# Shaping a nanobody against Rv1506c

Let me start with a cysteine. It sat on a helix of our target, the putative methyltransferase Rv1506c from Mycobacterium tuberculosis, and two hydrophobic side chains of the starting nanobody leaned against it. Every structure and binding effect I describe was computed, not measured.

The target: MRIVNAADPFSINDLGCGYGALLDYLDARGFKTDYTGIDVSPEMVRAAALRFEGRANADFICAARIDREADYSVASGIFNVRLKSLDTEWCAHIEATLDMLNAASRRGFSFNCLTSYSDASKMRDDLYYADPCALFDLCKRRYSKSVALLHDYGLYEFTILVRKAS

The starting nanobody: EVQLVESGGGVVQPGGSLRLSCAASGFPIDGYSMYWYRQAAGIERELIAAIIILKGIYYVDSVKGRFTISRDNSENTMYLQMNSLRAEDTGLYYCARPDSGSGAFGSLEVLLSWGQGTLVTVSS

A model of the two together, with the target as the first chain:
């Protein structure tokens, strides 16, 4: 499910952008975007900047935080690798990061997690498997009446979309 | 503004009971994870109990079965019922929640918003 109107130009933050795959996807679909990719890896940021050299309205920033407000923000794959962190620490990290995504997004944001509905025998100790219903409830209570939970696309993950009133 | 105010501390004999309160203002308590920490003299603060919105209720082993965390959303207040108190439970008790401004990609360092603390003394 898309949280954006494809007909209008918009600004977007891509938290954990890697090499800029989301920008490729948006460009291939004809979206008109003012894109900022954020990653903590200098190598990924540098590589993404080279890949998209000459692309108007695309910036890549080596940082741990979103420091500009946009119409939308996306966080894909950033909540999965917990390594050896305690549940109490990792959950607090997720909550604070979602608050940051909400504060940086005028119209909405989305994120994904590995699902607690994954096969227990295949779960890894260094990964976090989130309760989709607990995250949906958190988003409904903190951020918006308009929240979608997408868990129907055949992967061991789910996506939450938060739409904010305009 | 986020404010947390602990109360209910006092002096109690071993085996006794106390109920601590954490009154919250500036946010709805049922939307956030809430923590109880304890600090004995000369020791760093220790997480002893939590209501973790994404995971459930947590207790450190030394208080399991003796302490009960709860909250009253209509009063915007969290509680810690402490039973069968021991001398080693003596300390300053704080409530806390995650600080909304501390989120960062790739960092586990999350700052907490703290109350002022309430003193519990278990002595014969």

Numbering runs sequentially along each chain, with no antibody scheme, and all edits were to the binder.

That cysteine, C91, lay under the binder's CDR2 loop. CDR1 met the target's E95, R141 and R142, while CDR3 ran past target H93 and R65 and tucked its own F105 into a largely nonpolar pocket. A script chose the edits, applying each set to the best design so far.

## 1. Y32E, K55H, A104W

The way I read the prediction, Y32E, K55H and A104W were a large loss for binding. In the binder, Y32 had rested against target R142, K55 had formed a salt bridge with target D87, and A104 had touched target A64. The edited binder found no reliable placement, so I couldn't single out a cause. The starting design stayed.

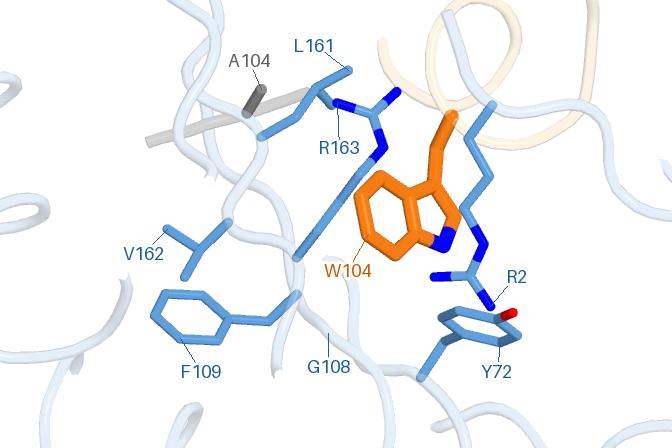
A104W near target Y72, F109 and L161, with the old binder overlaid on the new pose, the old side chain gray, the new one orange and target residues blue. Here and below, any dashes link polar atoms that lie close in one sampled model; the description keeps to bonds found in a majority of the models.

## 2. D99I, F105M, L108Y

Against the best design so far, D99I, F105M and L108Y likely lost on predicted binding. Of these CDR3 residues, D99 had only grazed target A96, but F105 had nestled among target L15, G16, D39, V40, A64 and I78, and L108 had covered target W90 and H93. Disturbing that packing may have mattered, though the new pose was too uncertain to tell. The edits were dropped.

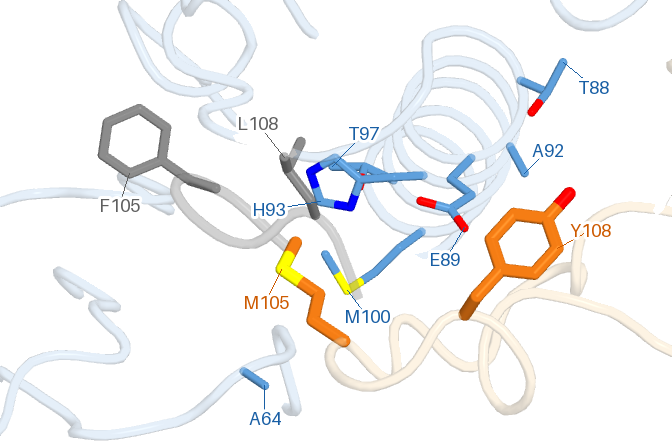
F105M and L108Y with target A64, A92 and H93, the old binder overlaid on the new pose.

## 3. G31E, S33Y, A104V

The modelled complex bearing G31E, S33Y and A104V was likely far looser than with the best design so far. In CDR1, G31's backbone had hydrogen-bonded to target R142, and S33 to target E95. All three edits enlarged small interface residues, so crowding was plausible, but no dependable pose emerged to confirm it. None was kept.

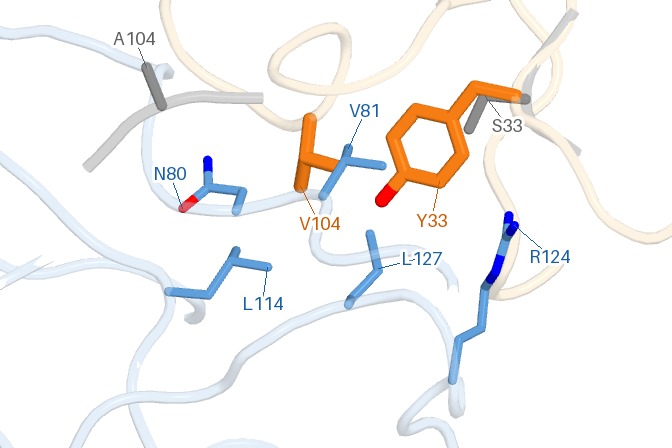
A104V and S33Y with target N80, V81 and R124, the old binder overlaid on the new pose.

## 4. I53N, D99I, S100F

I53N, D99I and S100F were likely a major setback for computed binding. The binder's I53 had lain against target L138, and its S100 had hydrogen-bonded to the target's D99. Each edit swapped polar for nonpolar character or the reverse, and the resulting complex was too uncertain to interpret. The starting design remained the best so far.

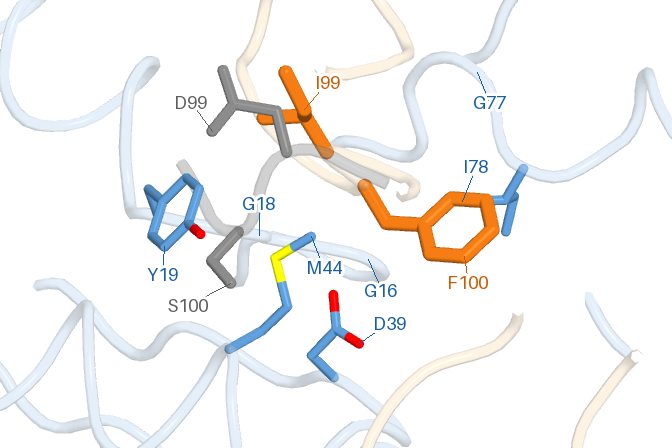
S100F and D99I with target Y19, D39 and I78, the old binder overlaid on the new pose.

## 5. I52L, K55Y, I57P

For this binder, I52L, K55Y and I57P helped predicted binding. In CDR2, Y55 gave up lysine's salt bridge to target D87, but hydrogen-bonded to target R82 and laid its ring against D87, C91 and Y128. Binder L52 kept target T88 and C91 and added D87, while P57 made no lasting contact. The credit belonged to the group, and all three were carried forward.

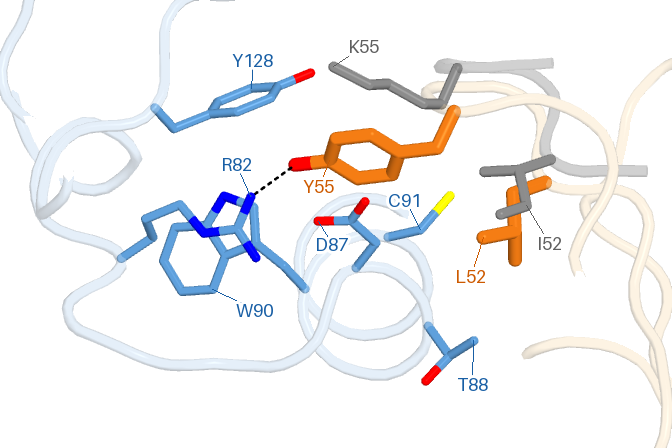
K55Y and I52L with target R82, D87, T88, C91 and Y128.

## 6. P98I

P98I was likely an improvement in modelled binding. At the base of CDR3, proline had touched target A92 and E95. Isoleucine kept both and reached A96, although binder Y35 lost a hydrogen bond to the backbone of target T88. I inferred that the larger, branched side chain covered this helix face better. I98 joined the best design so far.

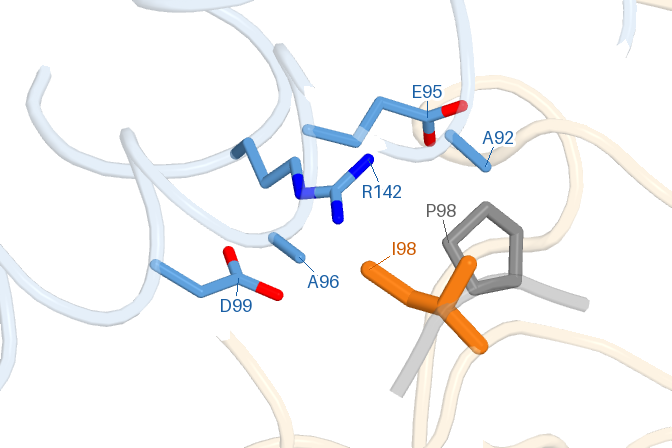
P98I with target A92, E95 and A96.

## 7. Y55K

Against the best design so far, Y55K likely lost on computed binding. Lysine regained its salt bridge with target D87 but surrendered the hydrogen bond to R82 and the contact with C91. Binder L52 also slipped off target D87 and C91. This reversal isolated position 55, and suggested that a ring with a hydroxyl was worth more there than a charge pair. Tyrosine stayed.

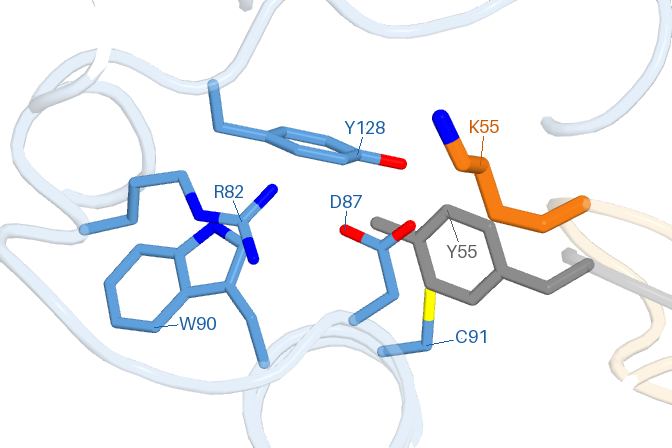
Y55K with target R82, D87 and C91.

## 8. L52Y, Y55K, S100Y

With L52Y, Y55K and S100Y, the predicted complex was likely much looser. Binder L52 had fitted against target D87, T88 and C91, while S100 had only brushed target D99. Lysine had already fared worse alone, and the bulky tyrosines may have added strain, but the new contacts couldn't be trusted. The set was discarded.

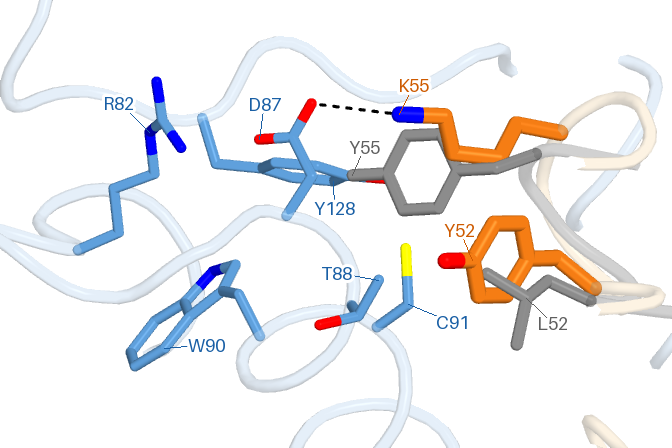
Y55K and L52Y with target R82, D87, T88 and C91.

## 9. P28T, G31A, L111S

P28T, G31A and L111S were likely a wash for predicted binding. Binder A31 kept the backbone hydrogen bond to target R142 and added packing against R141 and R142, whereas T28 and S111 had no steady partners. The pose shifted, gaining some contacts and losing others, which perhaps cancelled out. The best design so far was unchanged.

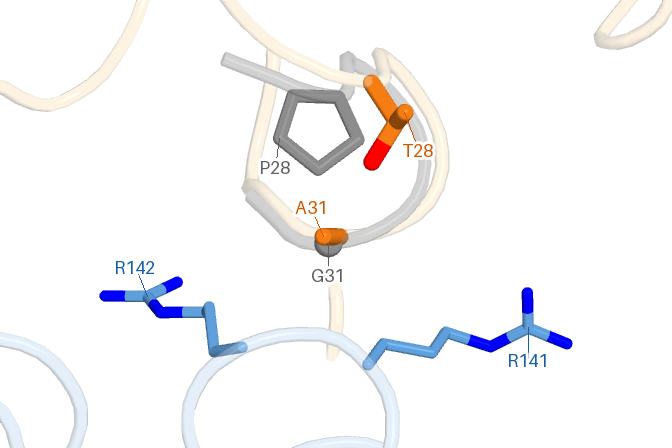
G31A and P28T with target R141 and R142.

## 10. Y32D, Y35N, S107N

For this binder, Y32D, Y35N and S107N severely hindered modelled binding. Its Y32 had leaned on target R142, its Y35 had skimmed the helix carrying target A92, and its S107 backbone had bonded to target H93. You might have expected aspartate to suit a nearby arginine, yet this combination had no convincing pose and was left behind.

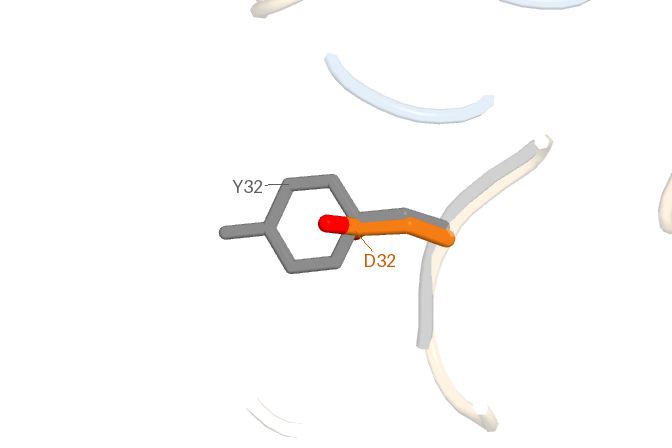
Y32D, with the old binder overlaid on the new pose and no target residue near enough to draw.

## 11. D30G, Y55R, I98V

As I saw it, D30G, Y55R and I98V were a loss for predicted binding. Glycine removed the salt bridge to target R141. Arginine paired with target D87 but brought positive charge close to R82, and the shorter valine no longer reached target E95. Any of these could have contributed, and none was retained.

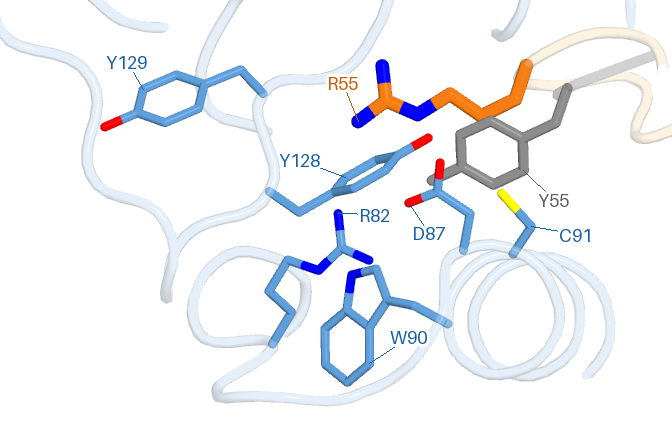
Y55R with target R82, D87 and Y128.

## 12. P28T, G31A, S100P

Against the best design so far, P28T, G31A and S100P likely won on computed binding. Binder A31 again pressed against target R141 and kept its backbone bond to R142, while neither T28 nor P100 held a steady contact. Design 9 had shared two of these edits and tied, so proline may have usefully stiffened CDR3, but the contacts didn't explain the difference and no design tested it alone. All three went forward.

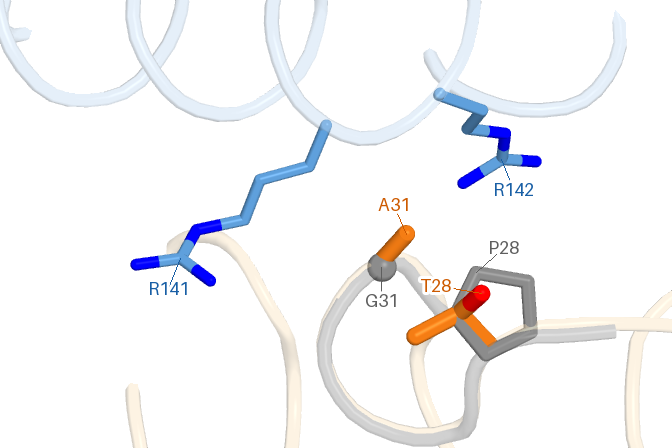
G31A and P28T beside target R141 and R142.

## 13. Y58H

The modelled complex bearing Y58H was likely about as tight as before. Either ring at this CDR2 position rested on target T88, which suggested some tolerance. Elsewhere, target R141 gained a hydrogen bond from the backbone of binder D30, but also came near the like charge of binder R71. Y58 was kept.

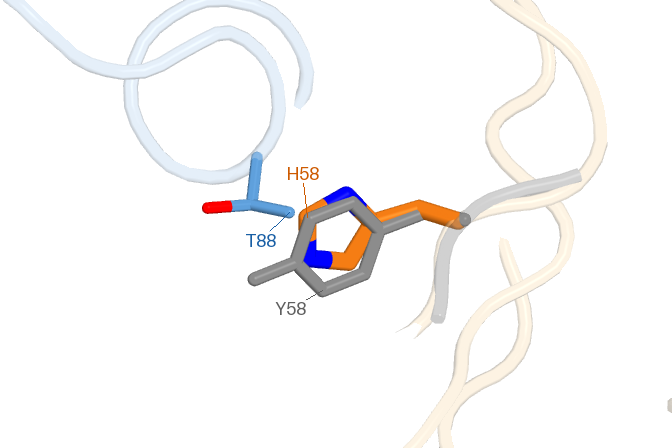
Y58H with target T88.

## 14. Y55R

Y55R was likely a setback for predicted binding. Arginine formed a salt bridge with target D87, touched C91 and Y128, and hydrogen-bonded to the backbone of Y129. But it put a positive charge beside target R82, where tyrosine had made a hydrogen bond, and binder A31 and L52 each lost a contact. As with lysine, pairing with D87 apparently couldn't make up for losing tyrosine, so Y55 remained.

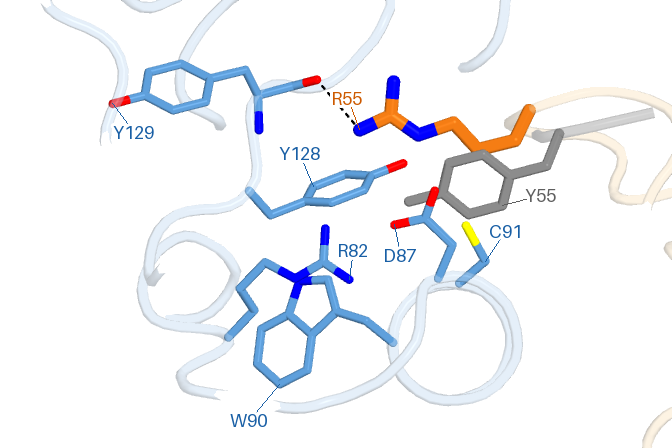
Y55R with target R82, D87, C91, Y128 and Y129.

## 15. D30G, G103P, V110D

For this binder, D30G, G103P and V110D were roughly neutral for computed binding. They removed, respectively, the salt bridge to target R141, a backbone hydrogen bond to R65 and packing against A92. Meanwhile, binder A104 picked up target H93, T97 and M100, which may have compensated. The edits were not adopted.

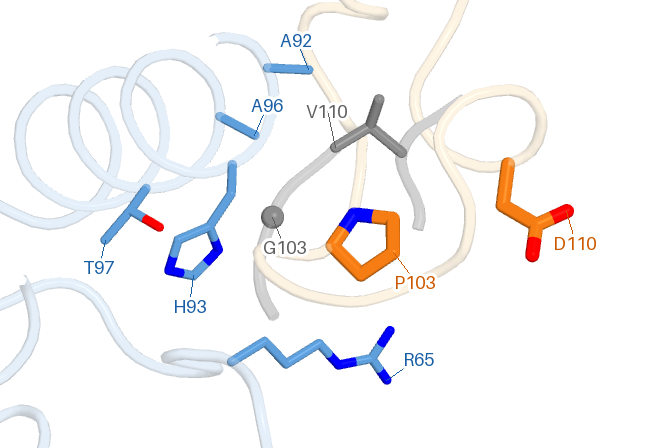
G103P and V110D with target R65, A92, H93 and A96.

## 16. Y32D, S102E, F105L

To my eye, Y32D, S102E and F105L were a heavy loss for predicted binding. The binder gave up one ring against target R142 and another in the pocket, and gained a charge where S102 had grazed target R65, A96 and M100. Without a credible pose, I couldn't divide the blame. The best design so far stood.

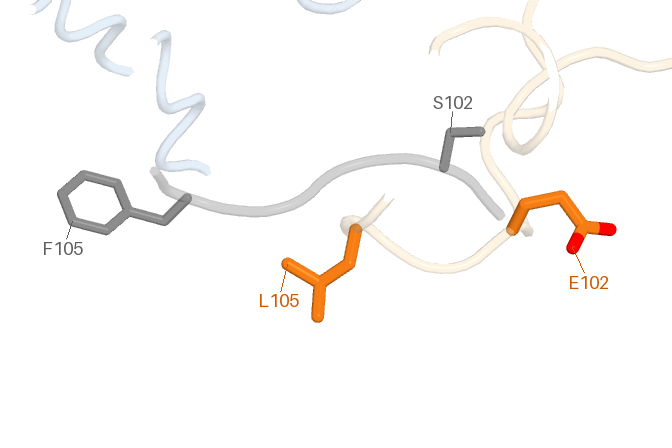
F105L and S102E, with the old binder overlaid on the new pose and no target residue near enough to draw.

## What this target wants from a binder

Design 12 was the best overall, with far better predicted binding than the start and a confidently modelled interface. It carried P28T, G31A, I52L, K55Y, I57P, P98I and S100P.

Its sequence: EVQLVESGGGVVQPGGSLRLSCAASGFTIDAYSMYWYRQAAGIERELIAAILILYGPYYVDSVKGRFTISRDNSENTMYLQMNSLRAEDTGLYYCARIDPGSGAFGSLEVLLSWGQGTLVTVSS

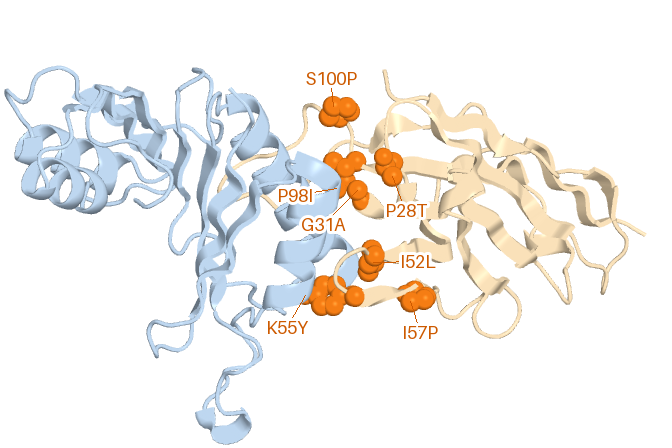
The whole final complex, with the target pale blue, the binder pale orange and side chains that differ from the start as orange spheres.

So what should you take home? The predictions most clearly favored tyrosine at binder position 55, hydrogen-bonding to target R82 while covering D87 and C91, and isoleucine over proline at 98, against target A92 and E95. Around them, the binder's aliphatic L52, I53 and L54 covered the target's helices, and position 58 accepted tyrosine or histidine.

The favored designs also kept the binder's aromatic F105 in the pocket, Y32 against target R142, L108 against target W90 and H93, and small residues at 31 and 33 for hydrogen bonds to target R142 and E95. That evidence was weaker, because those positions only changed in groups. The salt bridge from binder D30 appeared dispensable in at least one combination.

The predictions argued against a positive charge at binder position 55, however inviting target D87 looked, and, more tentatively, against stripping the rings from 32 and 105 or putting bulkier side chains at 33 and 104 and aromatic ones at 100.